Researcher: The target is a type II toxin-antitoxin system VapC family toxin from the TACK group: MRLFDTTFIIDLVNGDPGAARLAKTVDEEESFAAISVITVHEYLLGVHLAYTGPKEIQDQLEKARRDMIPYQTIPLTTEIAEESSKVQAQMQRRGETPGLNDLYIASTALTLKLALVTRNAQDFRRIPGLKIETY

The starting nanobody, numbered sequentially, is: QVQLQESGGGLVQAGGSLRLSCAASGYTSSIIFAGWYRQAPGKEREFVAAILLFDLTFYADSVKGRFTISRDNAKNTVYLQMNSLKPEDTAVYYCAAVLDDDEDKYYWGQGTQVTVSS

A model of the two together, with the target as the first chain:
């Protein structure tokens, strides 16, 4: 079972060979594939920042939503928020301050026992118990 | 070894209901993911519903509001309650599970036929 982040979606859309191979493997296995609601926010934010015309924004939002159709979207639940508080406290005791979006994405994976698929494994390696898959 | 057994399939008229069961045996760890998939003749197998830890549930858009996934912790059994059945729901239904002891391993049942007549 996998949780994909924004970097995977972007790489897949841009034709990255590693992302394409993993997407094909997931399709053939018919394995559960998810994204966080935080990833929905990050991906759609990119559209709103890149485009200014109302028609262009509408067209690109529709495309971005189609890019996310293959994934189940996991909400930020109470259980995930509770895990994020524990993880953030552990990191702050070590003098580390995680980005809030990365904290919630990692906490989603920890709470539901998903493997996090990301290009940026280095940003997540400090989170204990997190399974990370690169492509 | 681990085995999944689906049951509860059959023939039903449109508007009717069925309850599918998926019983898991041959293991000692807990189920962390269970899912239902279906395959109609000449089509690819498609996602129907899933239940994860903390009973977090997901549904395909085509079944939302009509189907309910649930589980019985005492029996290690997963259910799919199918209400307001349509001819389009006719398919072989497969259950899938992932266990806590091997989180990369998907187990699949052999499938149960559901036929919805108009």
């Amino acid at each position: 079972m996998r949780l994909f982040d924004t970097t995977f979606i972007i790489d897949l859309v841009n034709g990255d060979p590693g992302a394409a191979r993993l997407a094909k493997t997931v399709d053939e296995e018919e394995s559960f594939a998810a994204i966080s609601v935080i990833t929905v926010h990050e991906y759609l934010l990119g559209v709103h920042l890149a485009y200014t015309g109302p028609k262009e924004i509408q067209d690109q939002l529709e495309k971005a939503r189609r890019d996310m159709i293959p994934y189940q979207t996991i909400p930020l639940t109470t259980e995930i928020a509770e895990e994020s508080s524990k993880v953030q406290a552990q990191m702050q005791r070590r003098g580390e301050t995680p980005g809030l979006n990365d904290l919630y994405i990692a906490s989603t994976a920890l709470t539901l026992k998903l493997a996090l698929v990301t290009r940026n494994a280095q940003d997540f390696r400090r989170i204990p118990g997190l399974k990370i898959e690169t492509y | 070894q681990v085995q999944l057994q689906e049951s509860g399939g059959g023939l039903v008229q449109a508007g009717g209901s069925l309850r599918l069961s998926c019983a898991a045996s041959g293991y000692t760890s807990s189920i962390i993911f269970a899912g239902w998939y279906r395959q109609a003749p000449g089509k690819e197998r498609e996602f129907v519903a899933a239940i994860l830890l903390f009973d977090l549930t997901f549904y395909a858009d085509s079944v939302k509001g009509r189907f309910t996934i649930s589980r019985d912790n005492a029996k290690n059994t997963v259910y799919l309650q199918m209400n307001s059945l349509k001819p389009e729901d006719t398919a072989v239904y497969y259950c899938a599970a992932v266990l806590d002891d091997d989180e990369d391993k998907y187990y699949w049942g052999q499938g149960t036929q559901v036929t919805v007549s108009s």

Modeller: All structures and binding changes here are computed predictions, not measurements.

Researcher: What happens with p.Ile32Thr in the binder's CDR1 and p.Phe54Trp in CDR2?

Modeller: The pair is predicted to be severely damaging. In the starting design, Ile32 rests against target Met1 and Lys113, and Phe54 against target Glu79 and Thr111. The variant cannot be placed reliably, so we cannot tell whether the more polar threonine or the bulkier tryptophan is responsible. The starting design remains the parent.

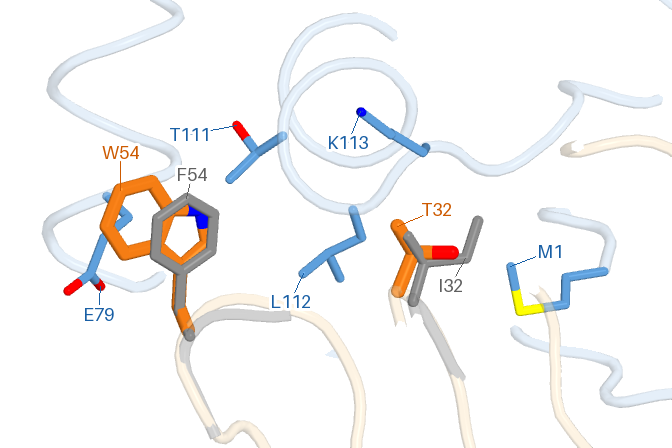
Binder p.Ile32Thr and p.Phe54Trp near target Met1, Lys113, Glu79 and Thr111, with old side chains gray, new ones orange and target residues blue. These views use one predicted model apiece and draw its polar contacts as dashes; some don't hold up in repeat predictions, and the text doesn't count them.

Researcher: And p.Phe33Tyr in CDR1 with p.Phe58Leu in CDR2?

Modeller: This design is predicted to be advantageous and becomes the parent. Tyr33 preserves the ring's contacts with target Met1 and Phe32. The smaller Leu58 still meets target Phe32 but gives up Gln72 and Ile74, and binder Tyr37 loses its hydrogen bond to the target Glu30 backbone. These contacts don't explain the gain.

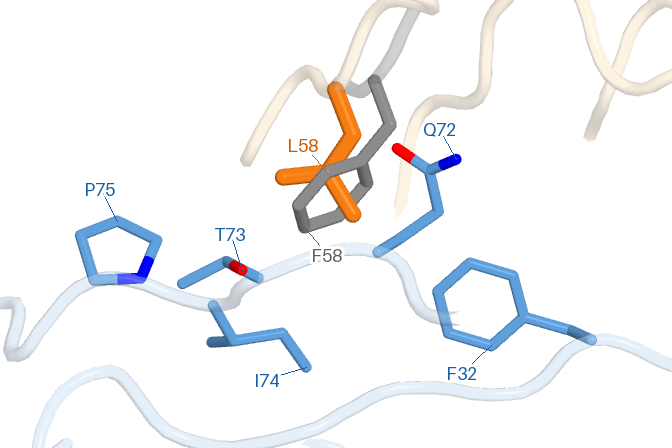
Binder p.Phe58Leu beside target Phe32, Gln72 and Ile74.

Researcher: How about p.Phe54Tyr with p.Glu103Pro in CDR3?

Modeller: They are predicted to be tolerated, with essentially no change, so the parent stays. Tyr54 lies against target Glu79 and Thr111 as phenylalanine did, suggesting room for a hydroxyl. Pro103 gives up the contact with target Lys113 and only grazes Met1, while binder Asp100 settles against that lysine.

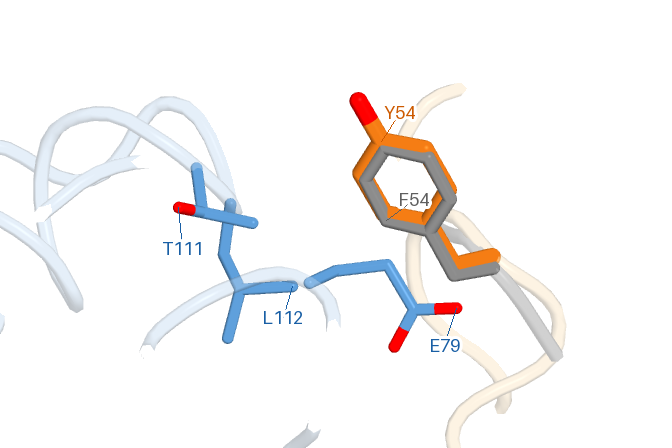
Binder p.Phe54Tyr beside target Glu79 and Thr111.

Researcher: What do p.Glu103Arg and p.Asp104Asn do in CDR3?

Modeller: The prediction is advantageous, and both are carried forward. Arg103 lies along target Lys113, as glutamate did, despite their shared positive charge. Asn104 loses aspartate's salt bridge to target Lys131 and finds no lasting partner. Binder Asp100 gains close contact with Lys113, which may compensate, but charge pairing alone would not suggest this result.

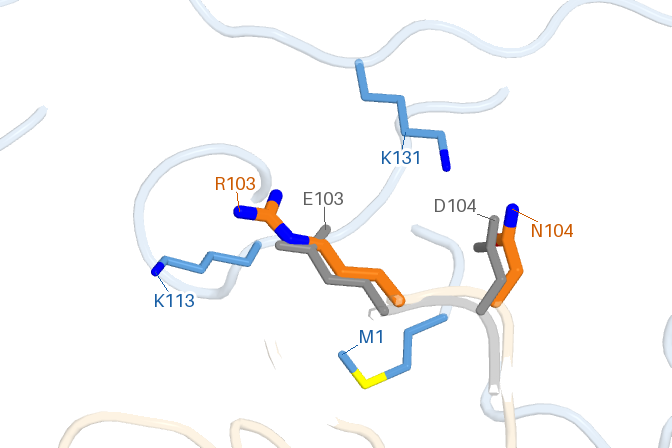
Binder p.Glu103Arg and p.Asp104Asn with target Lys113 and Lys131.

Researcher: What about the reversion p.Leu58Phe, with p.Leu99Phe in CDR3?

Modeller: Together they are predicted to be advantageous, giving a new parent. The restored ring reaches beyond target Phe32 to Gln72 and Ile74 again. Binder Tyr37 recovers its hydrogen bond to the target Glu30 backbone, although binder Phe47 loses its contacts. Position 99 has no persistent target contact with either residue. Broader coverage by Phe58 is a plausible explanation, but Phe99 could contribute indirectly.

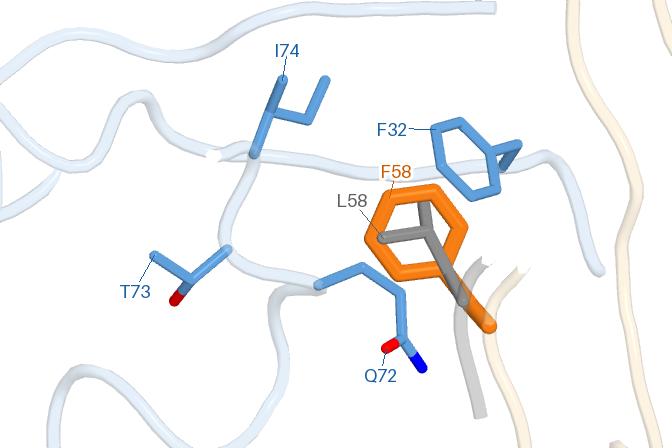
Binder p.Leu58Phe beside target Phe32, Gln72 and Ile74.

Researcher: How does p.Leu52Met in CDR2 fare with p.Tyr106Asp in CDR3?

Modeller: It is predicted to be strongly damaging, and neither is kept. Met52 retains leucine's contacts with target Phe32 and Leu112 and adds Leu114. Tyr106 sits against target Ser31 and hydrogen-bonds to the Phe32 backbone, whereas Asp106 only brushes Glu29 and Ser31. Losing that bond and putting a negative charge near target glutamates seems the likelier cause.

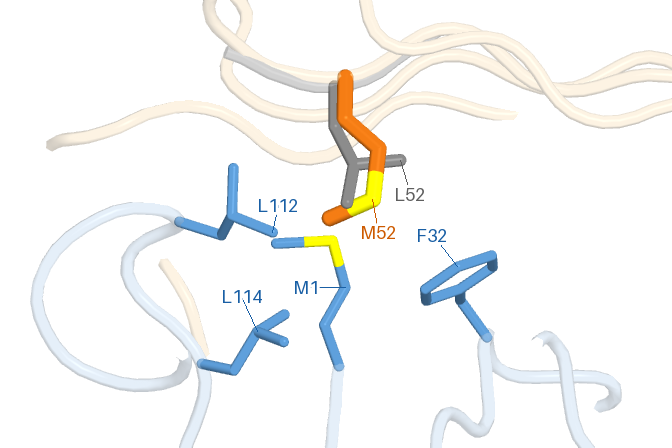
Binder p.Leu52Met among target Phe32, Leu112 and Leu114.

Researcher: And p.Tyr33Ala with p.Phe54Tyr?

Modeller: A strongly damaging effect is predicted, so the parent stands. Ala33 still touches target Met1 but no longer reaches Phe32, and binder Asp100 loosens against target Lys113. Tyr54 keeps target Glu79 and Thr111. Since it appeared in a tolerated design earlier, suspicion falls on removing the ring at 33.

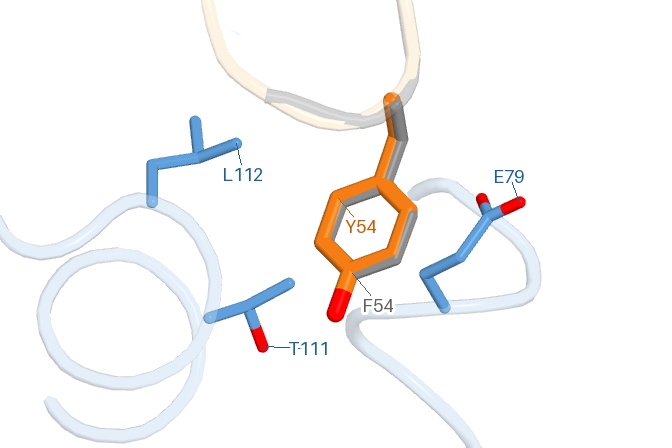
Binder p.Phe54Tyr next to target Glu79, Thr111 and Leu112.

Researcher: What comes of p.Leu52Ile with p.Asn104Arg?

Modeller: These substitutions are predicted to be damaging and are dropped. Ile52 still contacts target Phe32 and Leu112, and position 104 remains without a stable partner. Elsewhere, binder Leu56, Phe58 and Val98 lose target Pro75, Ile74 and Met1, respectively. Isoleucine branches closer to the backbone and may shift its neighbours, though an effect of arginine cannot be excluded.

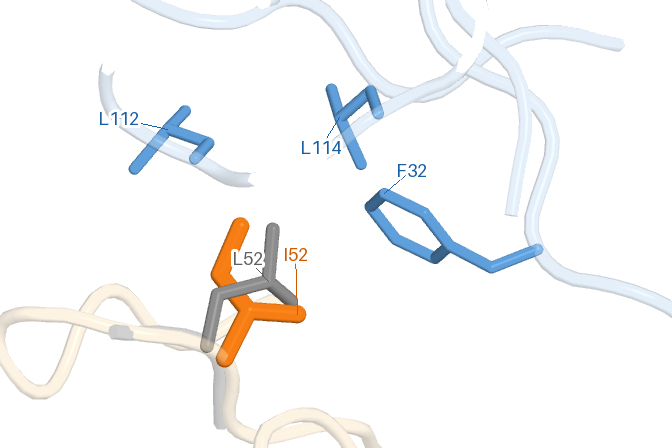
Binder p.Leu52Ile beside target Phe32 and Leu112.

Researcher: What about p.Leu56Phe in CDR2 with p.Tyr106Phe?

Modeller: That combination is predicted to be severely damaging and is set aside. The parent's Leu56 fits against target Pro75 and Leu112, but the variant has no dependable binding geometry. A ring at 56 might crowd that spot, while Phe106 lacks the hydroxyl that could bond to the target Phe32 backbone. Either might matter.

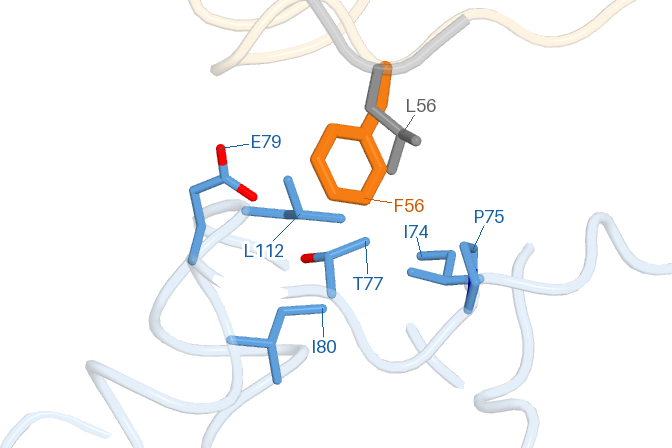
Binder p.Leu56Phe near target Ile74, Pro75 and Leu112.

Researcher: And the reversion p.Arg103Glu with p.Tyr106Leu?

Modeller: The design is predicted to be damaging, leaving the parent in place. Glu103 trades contact with target Lys113 for a salt bridge to Lys131, and binder Asp100 loosens against Lys113. Leu106 loses the backbone hydrogen bond and merely skims target Glu29, Glu30 and Ser31. The new salt bridge apparently cannot offset those losses.

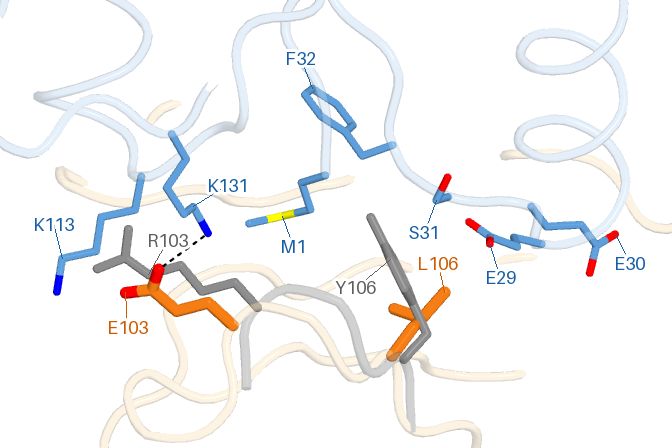
Binder p.Arg103Glu and p.Tyr106Leu with target Lys113, Lys131, Glu30 and Ser31.

Researcher: What if p.Leu56Phe is paired with p.Tyr106Val?

Modeller: This too is predicted to be severely damaging and is discarded. Again no reliable complex emerges to compare with Leu56's nonpolar contacts and Tyr106's hydrogen bond. Both designs containing Phe56 behave this way, whereas Leu106 still allowed a defined interface. That hints at crowding around 56, without isolating it.

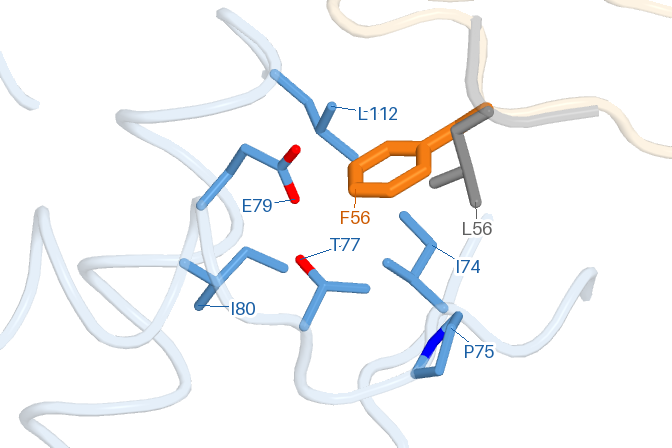
Binder p.Leu56Phe near target Pro75, Thr77 and Leu112.

Researcher: How do p.Ala50Ile and p.Leu53Ile do, both in CDR2?

Modeller: They are predicted to be highly damaging, so neither stays. Ile50 presses on target Phe32, which alanine hardly reached, and Ile53 retains target Leu112 and Lys113. Binder Tyr33 gains a hydrogen bond to the Lys113 backbone but leaves target Phe32, while binder Ile32 loses target Met1 and binder Asp100 loosens against Lys113. Extra bulk at 50 may displace a better arrangement, or the altered branching at 53 may.

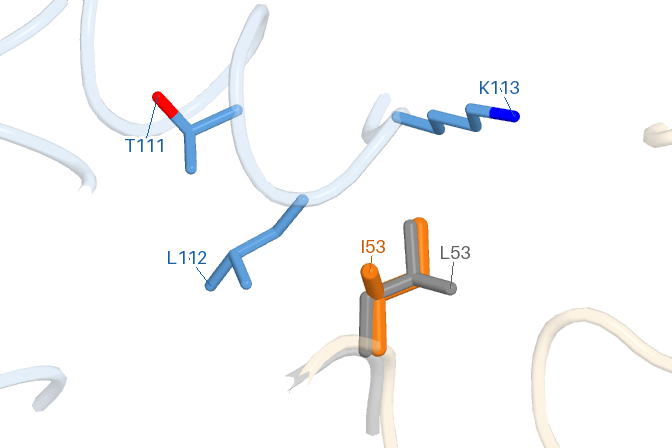
Binder p.Leu53Ile beside target Leu112 and Lys113.

Researcher: And p.Ile32Met with p.Arg103Thr?

Modeller: The predicted effect is strongly damaging, and the parent is retained. Met32 touches target Met1 and Lys113 just as isoleucine does, while the short Thr103 loses Lys113. Proline also lost that contact in a tolerated design, so this is an incomplete explanation. Methionine's greater flexibility may cost something too.

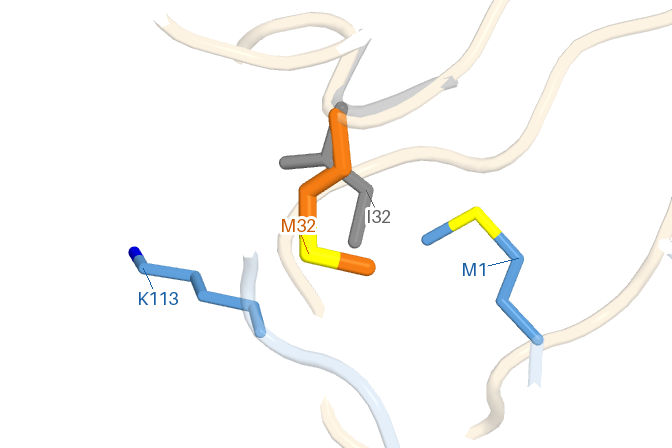
Binder p.Ile32Met beside target Met1 and Lys113.

Researcher: What about p.Ile32Ser with p.Tyr106Asn?

Modeller: Both are dropped, as the pair is predicted to be strongly damaging. Ser32 no longer holds target Met1 or Lys113. Asn106 loses the hydrogen bond and makes only glancing contact with target Glu29, Glu30 and Ser31. Binder Leu56 also leaves target Pro75. Both small polar replacements seem too short to do their predecessors' work.

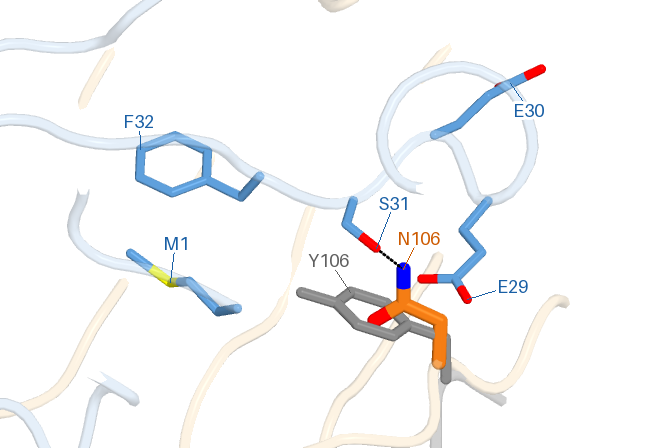
Binder p.Tyr106Asn near target Glu29, Glu30 and Ser31.

Researcher: How does p.Leu52Tyr fare alongside p.Tyr106Gln?

Modeller: It is predicted to be highly damaging, and the parent holds. Tyr52 leaves target Phe32, reaches Met1 and Leu114, and hydrogen-bonds to the Leu112 backbone. Gln106 bonds to the backbone of target Glu30 instead of Phe32. Binder Leu56 and Phe58 lose target Leu112 and Ile74, respectively. The new hydrogen bonds seem a poor exchange for the nonpolar fit.

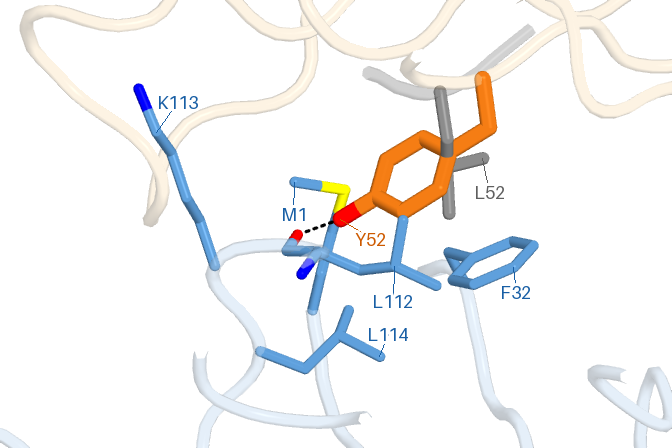
Binder p.Leu52Tyr among target Met1, Phe32, Leu112 and Leu114.

Researcher: And p.Leu52Tyr with p.Phe58Asp?

Modeller: This design is predicted to be severely damaging and goes no further. Its position on the target is unresolved. In the parent, both residues cover target Phe32, so a larger ring at 52 and a negative charge at 58 could each disrupt the same hydrophobic patch.

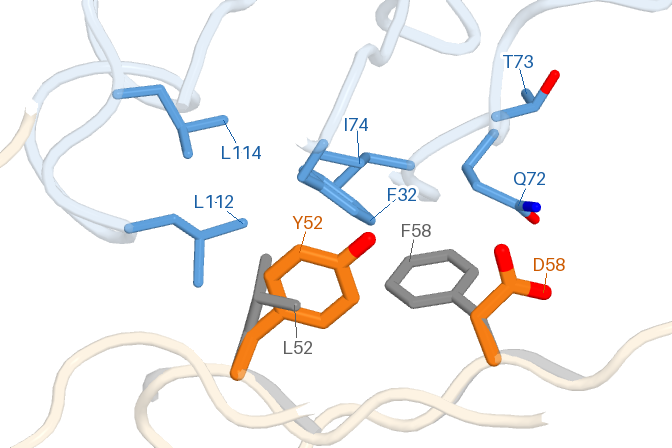
Binder p.Leu52Tyr and p.Phe58Asp laid onto the parent's pose, near target Phe32, Ile74 and Leu112.

Researcher: What happens with p.Phe58Gln and p.Tyr106His?

Modeller: They are predicted to be strongly damaging and are not adopted. His106 preserves tyrosine's contact with target Ser31 and its bond to the Phe32 backbone. Gln58 keeps target Gln72 and Ile74 and bonds to the Thr73 backbone, but abandons Phe32. Binder Arg103 gains a backbone hydrogen bond with target Met1, while binder Tyr37 loses its own to Glu30. Uncovering target Phe32 is a plausible cause, though histidine may share responsibility.

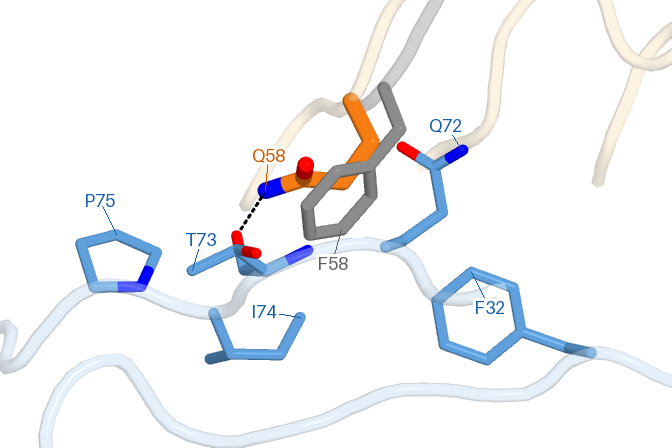
Binder p.Phe58Gln beside target Phe32, Gln72, Thr73 and Ile74.

Researcher: What about p.Leu52Lys with p.Phe58Ile?

Modeller: The prediction is severely damaging, so the parent is unchanged. No trustworthy arrangement is found. Lysine would put a charge where leucine meets target Phe32 and Leu112, and isoleucine offers less reach than the ring at 58. Leu58 once belonged to an improved design, which makes lysine the likelier problem.

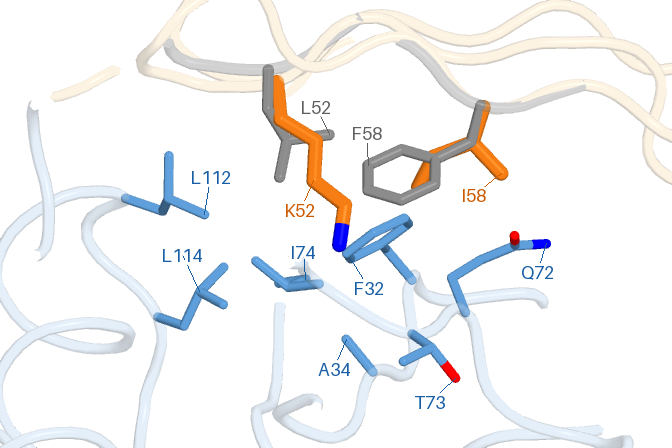
Binder p.Leu52Lys and p.Phe58Ile laid onto the parent's pose, near target Phe32, Ile74 and Leu112.

Researcher: Which design comes out best overall?

Modeller: The one carrying p.Phe33Tyr, p.Leu99Phe, p.Glu103Arg and p.Asp104Asn. It is predicted to bind much better than the start, with a confidently modelled interface: QVQLQESGGGLVQAGGSLRLSCAASGYTSSIIYAGWYRQAPGKEREFVAAILLFDLTFYADSVKGRFTISRDNAKNTVYLQMNSLKPEDTAVYYCAAVFDDDRNKYYWGQGTQVTVSS

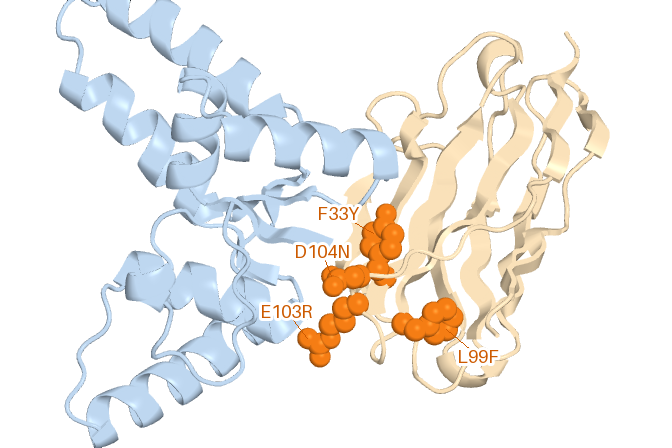
The final complex, with the target pale blue, the binder pale orange and side chains that differ from the start as orange spheres.

Researcher: What does this target want from a binder?

Modeller: The predictions favor close nonpolar coverage of target Phe32, Leu112 and their neighbours. On the binder, that means an aromatic ring at 33, isoleucine at 32 against target Met1 and Lys113, leucines at 52, 53 and 56, and preferably phenylalanine at 58. Either phenylalanine or tyrosine appears to suit 54.

Around that patch, they favor binder Tyr106 bonding to the target Phe32 backbone, and Asp100 forming a salt bridge with target Lys113, with Arg103 alongside. Framework residues Tyr37, Arg45 and Trp108 hold target Glu30 through a backbone hydrogen bond, a salt bridge and close contact, respectively.

They disfavor polar or charged residues at 32, 52 and 58, extra bulk at 50, 52 and 56, and removing the ring at 33. Every design replacing Tyr106 fared worse. Because substitutions came in pairs, these individual preferences remain inferences, but new hydrogen bonds or salt bridges repeatedly failed to compensate when existing close contacts were lost.